The target is a segment of the actinomycete phthiocerol/phenolphthiocerol synthesis polyketide synthase type I PpsA: MPEPTARVQPDEIRRWLTERAAYYLECPVEELDPGSPLAELGLDSVYALTLCGDVEDRYGLVLEPSAAWDHPTLDALTAHLLAALERG

The starting design is an 89-residue minibinder: SDADLTAEERAGDEAAKQIIVPLWIRLARAIVALQFGQGTPEDLRKLYEDVMAKLKFYSGLLKSEALKAKVARNTQDLKDFYEKVMAAQ

Predicted starting complex, target first:
């Protein structure tokens, strides 16, 4: 059973991203399906861009310019963030 | 077609994208901030005018049709959202 690293917590990242998305959509976190495309959740390109800025501030990352386009679901963006954090 | 782009053209598009995307993020964050009661309409209008002028210039340098379409769509979304938020002030 692999141990999680102290710096990487997939459930925390997904939960935080979902909470930020819910904040922008002004809806309960429970109503968001993290497997759905961000656009279908109502996170249009403006909110997706804002979320990218939030991610950079929260995790100290510099995301590539098209991260939200390339990772169009909360699950996919979470996986991308985990990979970026593990690689440095 | 995009299949016929030279390496130089692809590199130029990537360089322009590296300028365009931070402008989008900066404007998006400012519009959303005003929507949630942070900042002022006058400051947002000044930023909007500056960012949109820069977006027009750098998007005009793009060669990829797919990238041009994506940039136009996202920039229009920003404009539409800006107008919605400003109308509500």
């Amino acid at each position: 059973m692999p141990e999680p690293t102290a710096r990487v917590q997939p459930d925390e990242i997904r939960r935080w991203l979902t909470e930020r998305a819910a904040y922008y959509l002004e809806c309960p976190v429970e109503e968001l399906d993290p497997g759905s495309p961000l656009a279908e959740l109502g996170l249009d390109s403006v909110y997706a861009l804002t979320l990218c800025g939030d991610v950079e501030d929260r995790y100290g990352l510099v995301l590539e310019p098209s991260a939200a386009w390339d990772h169009p679901t909360l699950d996919a963006l979470t996986a991308h963030l985990l990979a970026a954090l593990e690689r440095g | 077609s995009d299949a016929d782009l030279t390496a130089e053209e692809r590199a130029g598009d990537e360089a322009a994208k590296q300028i365009i995307v931070p402008l989008w993020i900066r404007l998006a964050r400012a519009i959303v901030a005003l929507q949630f009661g942070q900042g002022t309409p006058e400051d947002l209008r000044k930023l909007y005018e500056d960012v949109m002028a820069k977006l027009k210039f750098y998007s005009g340098l793009l060669k990829s049709e797919a990238l041009k379409a994506k940039v136009a769509r996202n920039t229009q979304d920003l404009k539409d959202f800006y107008e919605k938020v400003m109308a509500a002030q």

The site is largely helical. It combines a nonpolar surface, formed by target residues Val46, Tyr47, Leu49, Pro65 and Trp69, with the aromatic pair Tyr23 and Tyr24 and several acidic side chains. The binder meets it with helices 1 and 3, and Arg29 on helix 1 forms salt bridges to the target's Asp54 and Asp57. All structures and changes in binding described here are computational predictions, not experimental observations. Each variant carries mutations in the binder and is compared with the reference, the best design up to that point.

The predicted affinity of the Asp80Asn variant, set against the starting design, comes out even. Neither the acid nor the amide at this helix 3 position keeps a steady contact with the target, which probably explains why removing the charge matters so little. Asp80 is retained.

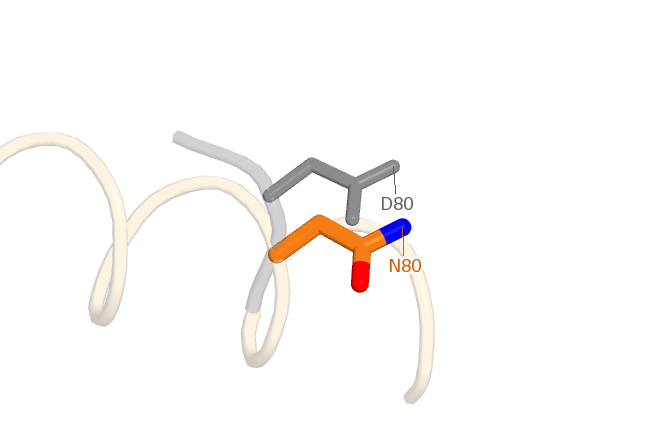
Asp80Asn, with the old side chain in gray and the new in orange; target residues, blue in close-ups, are too distant to appear here. Here and below, any dashes link polar atoms that lie close in one sampled model; some don't hold up in repeat predictions, and the text doesn't count them.

The Ala11Glu variant's affinity is estimated to be close to that of the reference. Position 11 lies on helix 1 away from the interface, and the longer, charged glutamate finds no more of a partner than alanine does. The reference is unchanged.

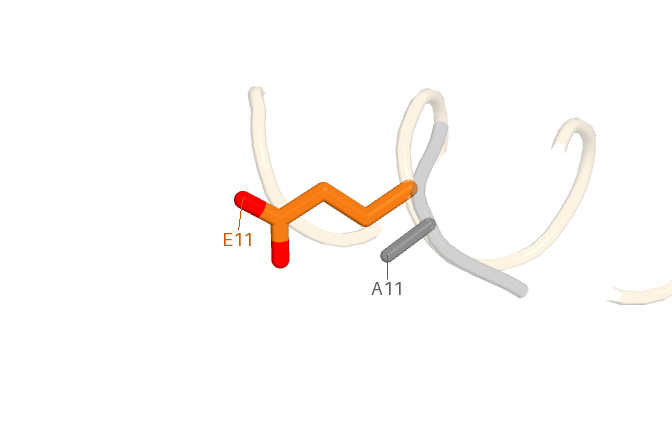
Ala11Glu, with no target residue near enough to be drawn.

The likely effect of Asn74Ile is that binding gets stronger. On helix 3, asparagine only grazes the target's Ser45 and Trp69, whereas isoleucine rests against Trp69. A nonpolar side chain may be the better neighbor for the indole ring, at least in this sequence context. The variant becomes the reference.

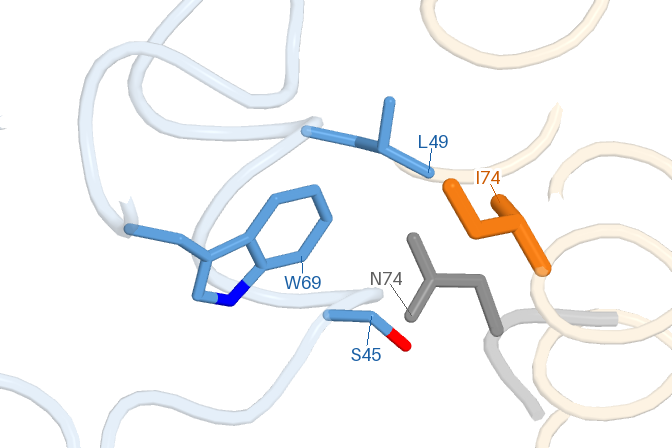
Asn74Ile beside target residues Ser45, Leu49 and Trp69.

When Leu78Ile is applied, binding is expected to persist essentially unchanged. Leucine on helix 3 reaches the target's Val46 and Leu49, while its β-branched isomer keeps only Leu49. The binder's Asp77 meanwhile settles against target Ser45, perhaps offsetting the loss. Leu78 stays.

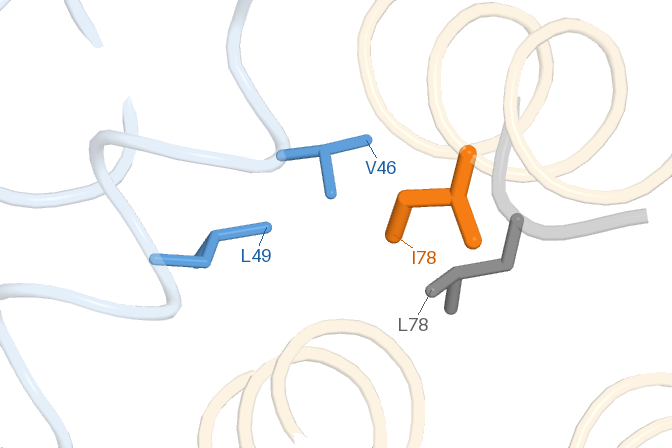
Leu78Ile with Val46 and Leu49 of the target.

The computed affinity of Val21Trp/Val32Arg/Phe36Asn comes out far behind that of the reference. All three positions lie on helix 1, where Val21 ordinarily meets target Pro65, Val32 sits among target Tyr24, Tyr47 and Thr50, and Phe36 covers target Tyr23, Tyr24 and Glu26. The variant cannot be placed reliably on the target, so its contacts are unknown. Added bulk, a charge among aromatic rings and a lost phenyl group are all plausible causes, and the combination is discarded.

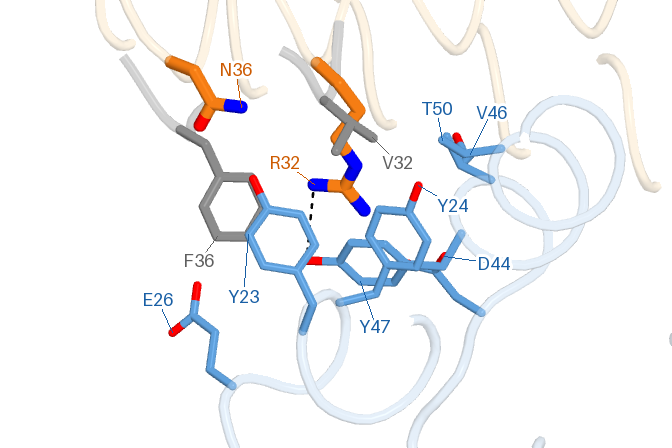
Val32Arg and Phe36Asn, with target residues including Tyr23, Tyr24, Glu26, Tyr47 and Thr50.

The Lys70Phe variant's affinity is estimated to be higher than that of the reference. Both side chains lie against the target's Trp69 from helix 3, so the partner stays the same while the chemistry changes. A rigid aromatic ring plausibly complements the indole better than a flexible chain whose charged tip needs water. Phe70 is carried forward.

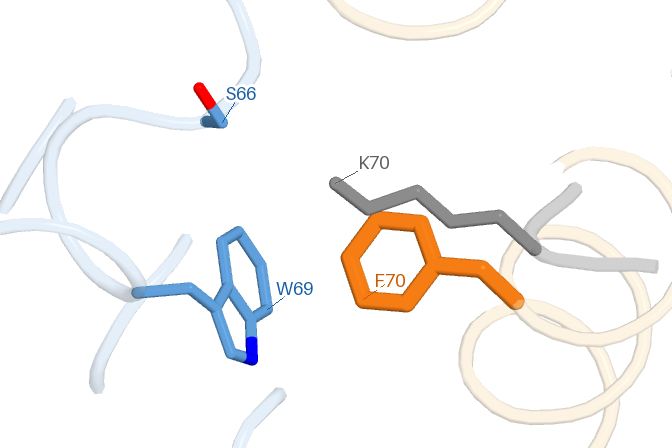
Lys70Phe next to target Ser66 and Trp69.

The predicted effect of Phe81Arg is tighter binding. Arginine preserves the contacts that phenylalanine makes from helix 3 with target Val46 and Tyr47, and adds a salt bridge to target Asp44. Its hydrocarbon stem seems able to stand in for the ring while its guanidinium group pairs with the nearby acid. Arg81 joins the reference.

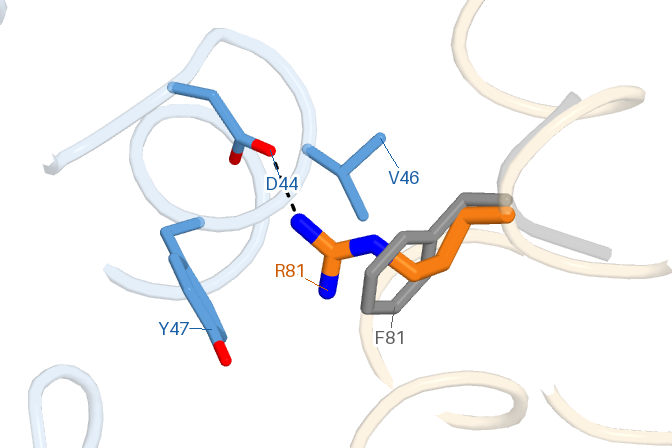
Phe81Arg with the target's Asp44, Val46 and Tyr47.

When the reversion Ile74Asn is applied, modelled binding holds about level. The contact with target Trp69 loosens, and asparagine merely brushes that ring, Ser45 and Leu49. The contacts do not explain why isoleucine's earlier advantage fades, although the binder's Phe70 may now cover the indole well enough alone. The reference keeps Ile74.

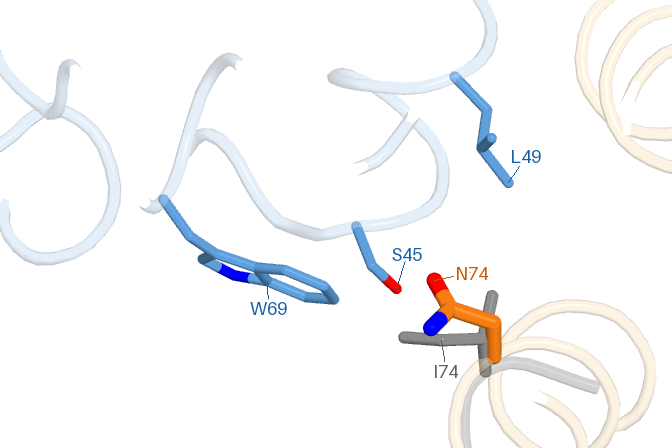
Ile74Asn near target residues Ser45, Leu49 and Trp69.

Set against the reference, Val32Gln/Phe70Ile/Arg81Phe comes out far behind in predicted affinity. No dependable bound arrangement emerges, so only the former contacts can guide interpretation. The mutations put a polar amide where valine meets target Tyr24 and Tyr47, remove the ring beside target Trp69, and give up the charge that pairs with target Asp44. Their effects cannot be separated, and none is adopted.

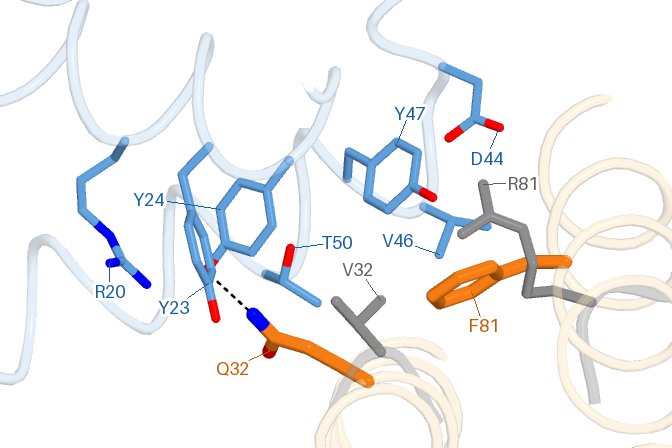
Val32Gln and Arg81Phe, with target residues including Arg20, Tyr24, Asp44, Val46 and Tyr47.

The affinity of the Val21Asp variant is estimated to exceed that of the reference. Aspartate maintains valine's contact with target Pro65 but sits near the like charge of target Glu64, which would normally be unfavorable. Elsewhere on helix 1, however, the binder's Lys17 gains a salt bridge to that glutamate, Trp24 reaches target Pro65, and Ile25 meets target Cys52. The benefit may therefore come from adjustments along the helix. Asp21 is carried forward.

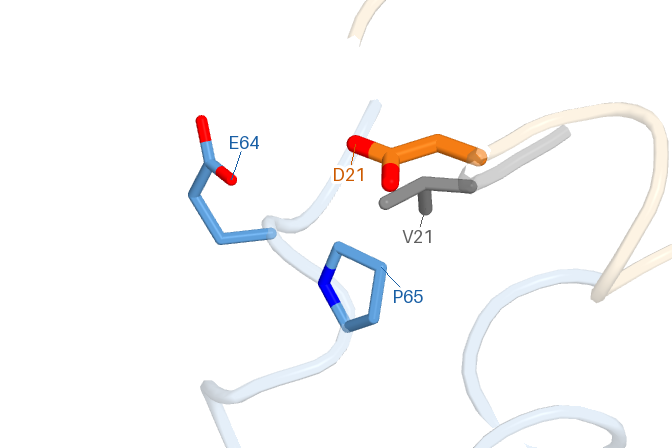
Val21Asp beside Glu64 and Pro65 of the target.

The likely effect of Arg73Met is that binding gets neither stronger nor weaker. Arginine on helix 3 only skims target Trp69, and methionine makes no lasting contact, so little appears to be at stake. Arg73 remains in the reference.

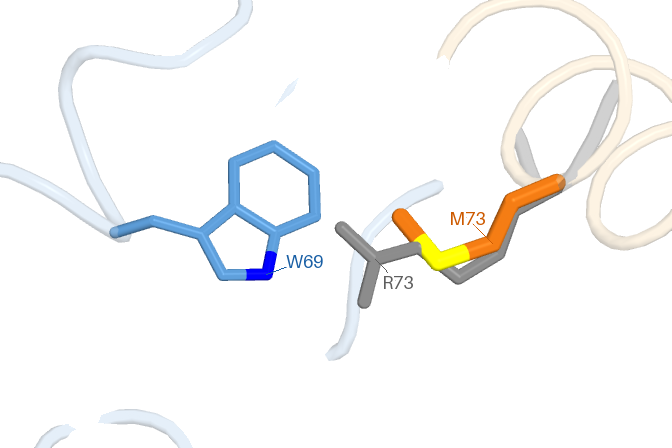
Arg73Met with target Trp69.

With Ile25Tyr, the strength of binding is expected to stay much the same. Isoleucine on helix 1 touches target Cys52, while tyrosine also spreads over target Leu49, Gly53 and Pro65 and hydrogen bonds to the backbone of target Leu63. In addition, binder Ile74 gains contact with Leu49, but binder Arg81 loses target Tyr47. The broader footprint brings no clear predicted gain, and Ile25 is kept.

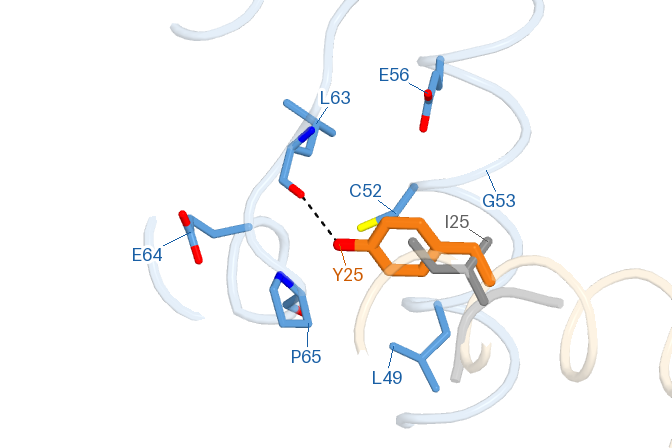
Ile25Tyr among target residues including Leu49, Cys52, Gly53, Leu63 and Pro65.

The modelled affinity of the Asp77Gly variant falls behind that of the reference. Aspartate lies against target Ser45 and hydrogen bonds to it, whereas glycine manages only a faint contact with target Val46. Loss of that bond is a likely cause, and glycine's flexibility may also destabilize helix 3. Asp77 is retained.

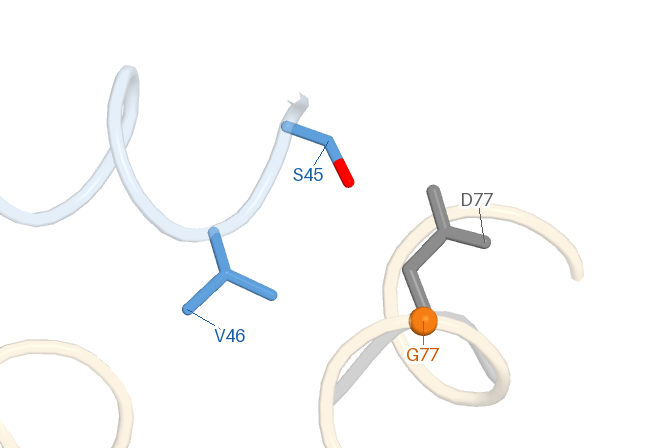
Asp77Gly with the target's Ser45 and Val46.

The affinity of Ala28Gln/Leu78Lys/Arg81Met is estimated to be far lower than that of the reference. Before mutation, Ala28 on helix 1 fits against target Leu49 and has a backbone hydrogen bond with target Thr50, Leu78 covers target Val46 and Leu49, and Arg81 pairs with target Asp44. The variant's position on the target is too uncertain to assign new contacts. Crowding at 28, a buried charge at 78 and the missing salt bridge could each contribute. The reference stands.

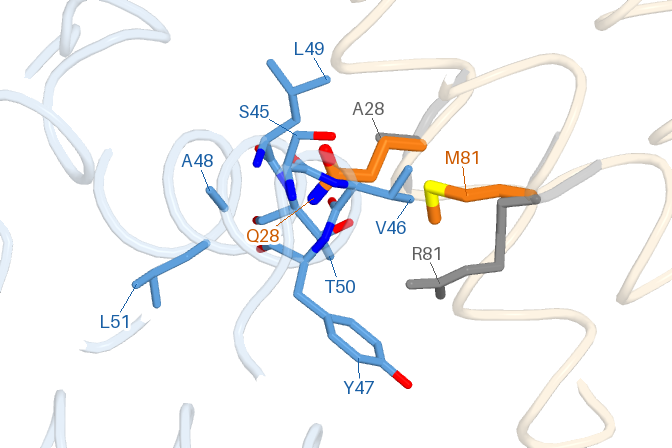
Ala28Gln and Arg81Met, with the variant laid onto the earlier design's pose, beside target residues including Val46, Tyr47, Leu49 and Thr50.

The predicted effect of Ile25Val/Val32Gln/Arg81Val is much weaker binding. The shorter Val25 scarcely reaches target Cys52, and Val81 keeps target Val46 but loses Asp44 and Tyr47. Gln32 hydrogen bonds to target Arg20 and still meets Tyr24 and Thr50, yet it too leaves Tyr47, which also loses its hydrogen bond with binder Gln35. A new contact between binder Ile31 and target Val46 apparently cannot compensate. The retreat from target Tyr47 may be a shared cause, and the variant is set aside.

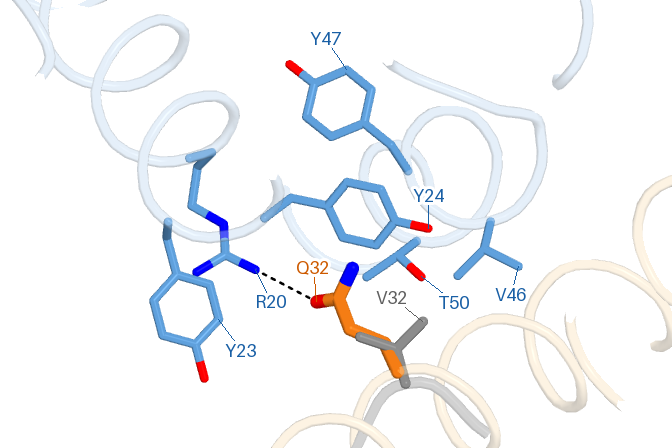
Val32Gln with target Arg20, Tyr23, Tyr24, Val46, Tyr47 and Thr50.

When Val32Ile is applied, computed binding remains about the same. Isoleucine keeps valine's contacts with target Tyr24, Tyr47 and Thr50 and extends to Val46, while the salt bridge between binder Lys17 and target Glu64 is lost. The position seems to tolerate a slightly larger nonpolar residue without net benefit, and Val32 stays.

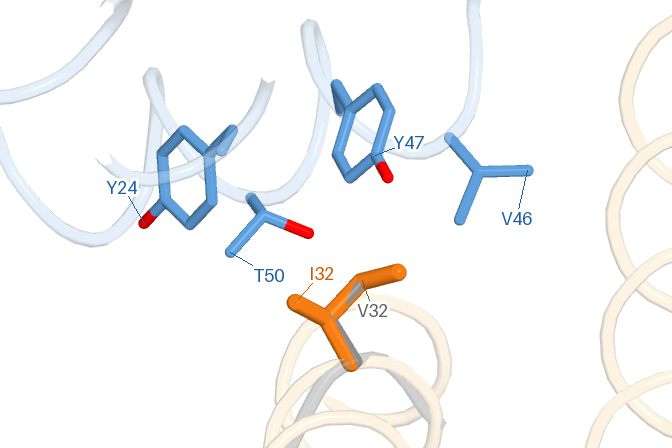
Val32Ile among Tyr24, Val46, Tyr47 and Thr50 of the target.

In predicted affinity, Phe36Leu/Asp77Glu/Leu78Ala trails the reference by a wide margin. Leu36 retains target Tyr23 but loses Tyr24 and Glu26, and Ala78 gives up target Leu49 and hardly reaches Val46, although binder Ala28 now touches that valine. Glu77 still hydrogen bonds to target Ser45 and also engages its backbone. Reduced nonpolar coverage is thus a reasonable explanation, though no mutation is isolated. None is kept.

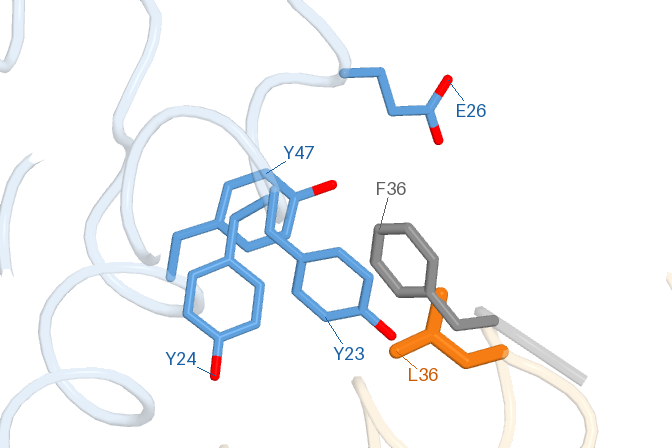
Phe36Leu with target Tyr23, Tyr24, Glu26 and Tyr47.

The Trp24Met/Arg73Met/Ile74Leu variant's affinity is estimated to be higher than that of the reference. Met24 on helix 1 preserves tryptophan's contacts with target Leu49 and Pro65, Leu74 exchanges target Trp69 for Leu49, and Met73, like arginine, only grazes Trp69. Binder Phe70 also gains contact with target Pro65, suggesting a better collective fit of the nonpolar side chains. Arg73Met alone makes little predicted difference, which points toward the other mutations or the combination. All three are adopted.

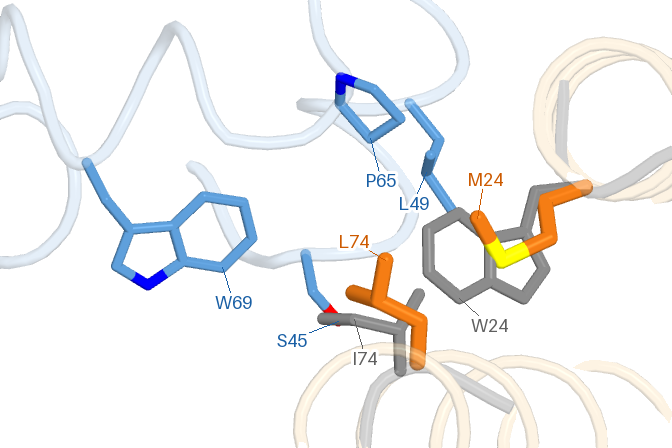
Ile74Leu and Trp24Met with target Ser45, Leu49, Pro65 and Trp69.

This variant is the best design overall. It differs from the start by Val21Asp/Trp24Met/Lys70Phe/Arg73Met/Asn74Leu/Phe81Arg, is predicted to bind far better, and has a confidently modelled interface.

Its sequence is: SDADLTAEERAGDEAAKQIIDPLMIRLARAIVALQFGQGTPEDLRKLYEDVMAKLKFYSGLLKSEALKAFVAMLTQDLKDRYEKVMAAQ

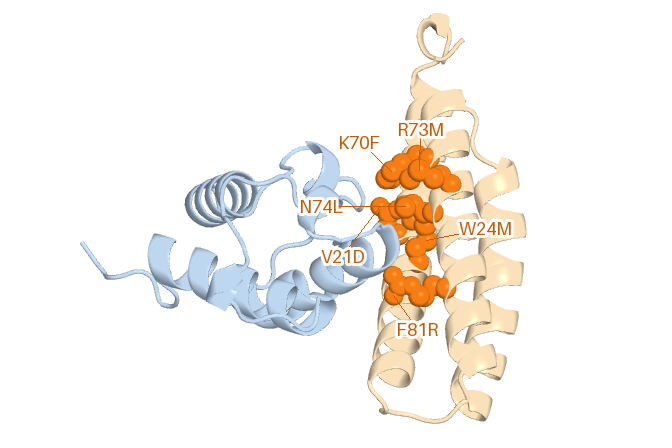
The whole final complex, with the target in pale blue, the binder in pale orange and the side chains that differ from the start as orange spheres.

Taken together, the predictions favor a binder that covers the target's Val46, Leu49, Pro65 and Trp69 with well-fitted nonpolar groups. In the best design these are a small Ala28, the aliphatic Met24, Leu74 and Leu78, and an aromatic Phe70, although the value of a nonpolar residue at 74 depends on context. The target's tyrosines are met by valine or isoleucine at binder position 32 and by phenylalanine at 36, while position 25 accepts either isoleucine or tyrosine.

Around this core, the predictions favor matched polar partners, most clearly binder Arg81 for target Asp44 and binder Asp77 for target Ser45. Aspartate is preferred to valine at binder position 21, possibly through its neighbors. The binder's Arg29 and Gln35 engage the target's Asp54/Asp57 pair and Tyr47 respectively, though neither is tested by mutation. The changes to avoid are glycine at 77 and combinations that put polar or charged residues at 28, 32 or 78 or shrink the side chains at 36 and 78, bearing in mind that these combined losses cannot be assigned to single positions. The mutations at 11 and 80, away from the interface, offer no predicted advantage.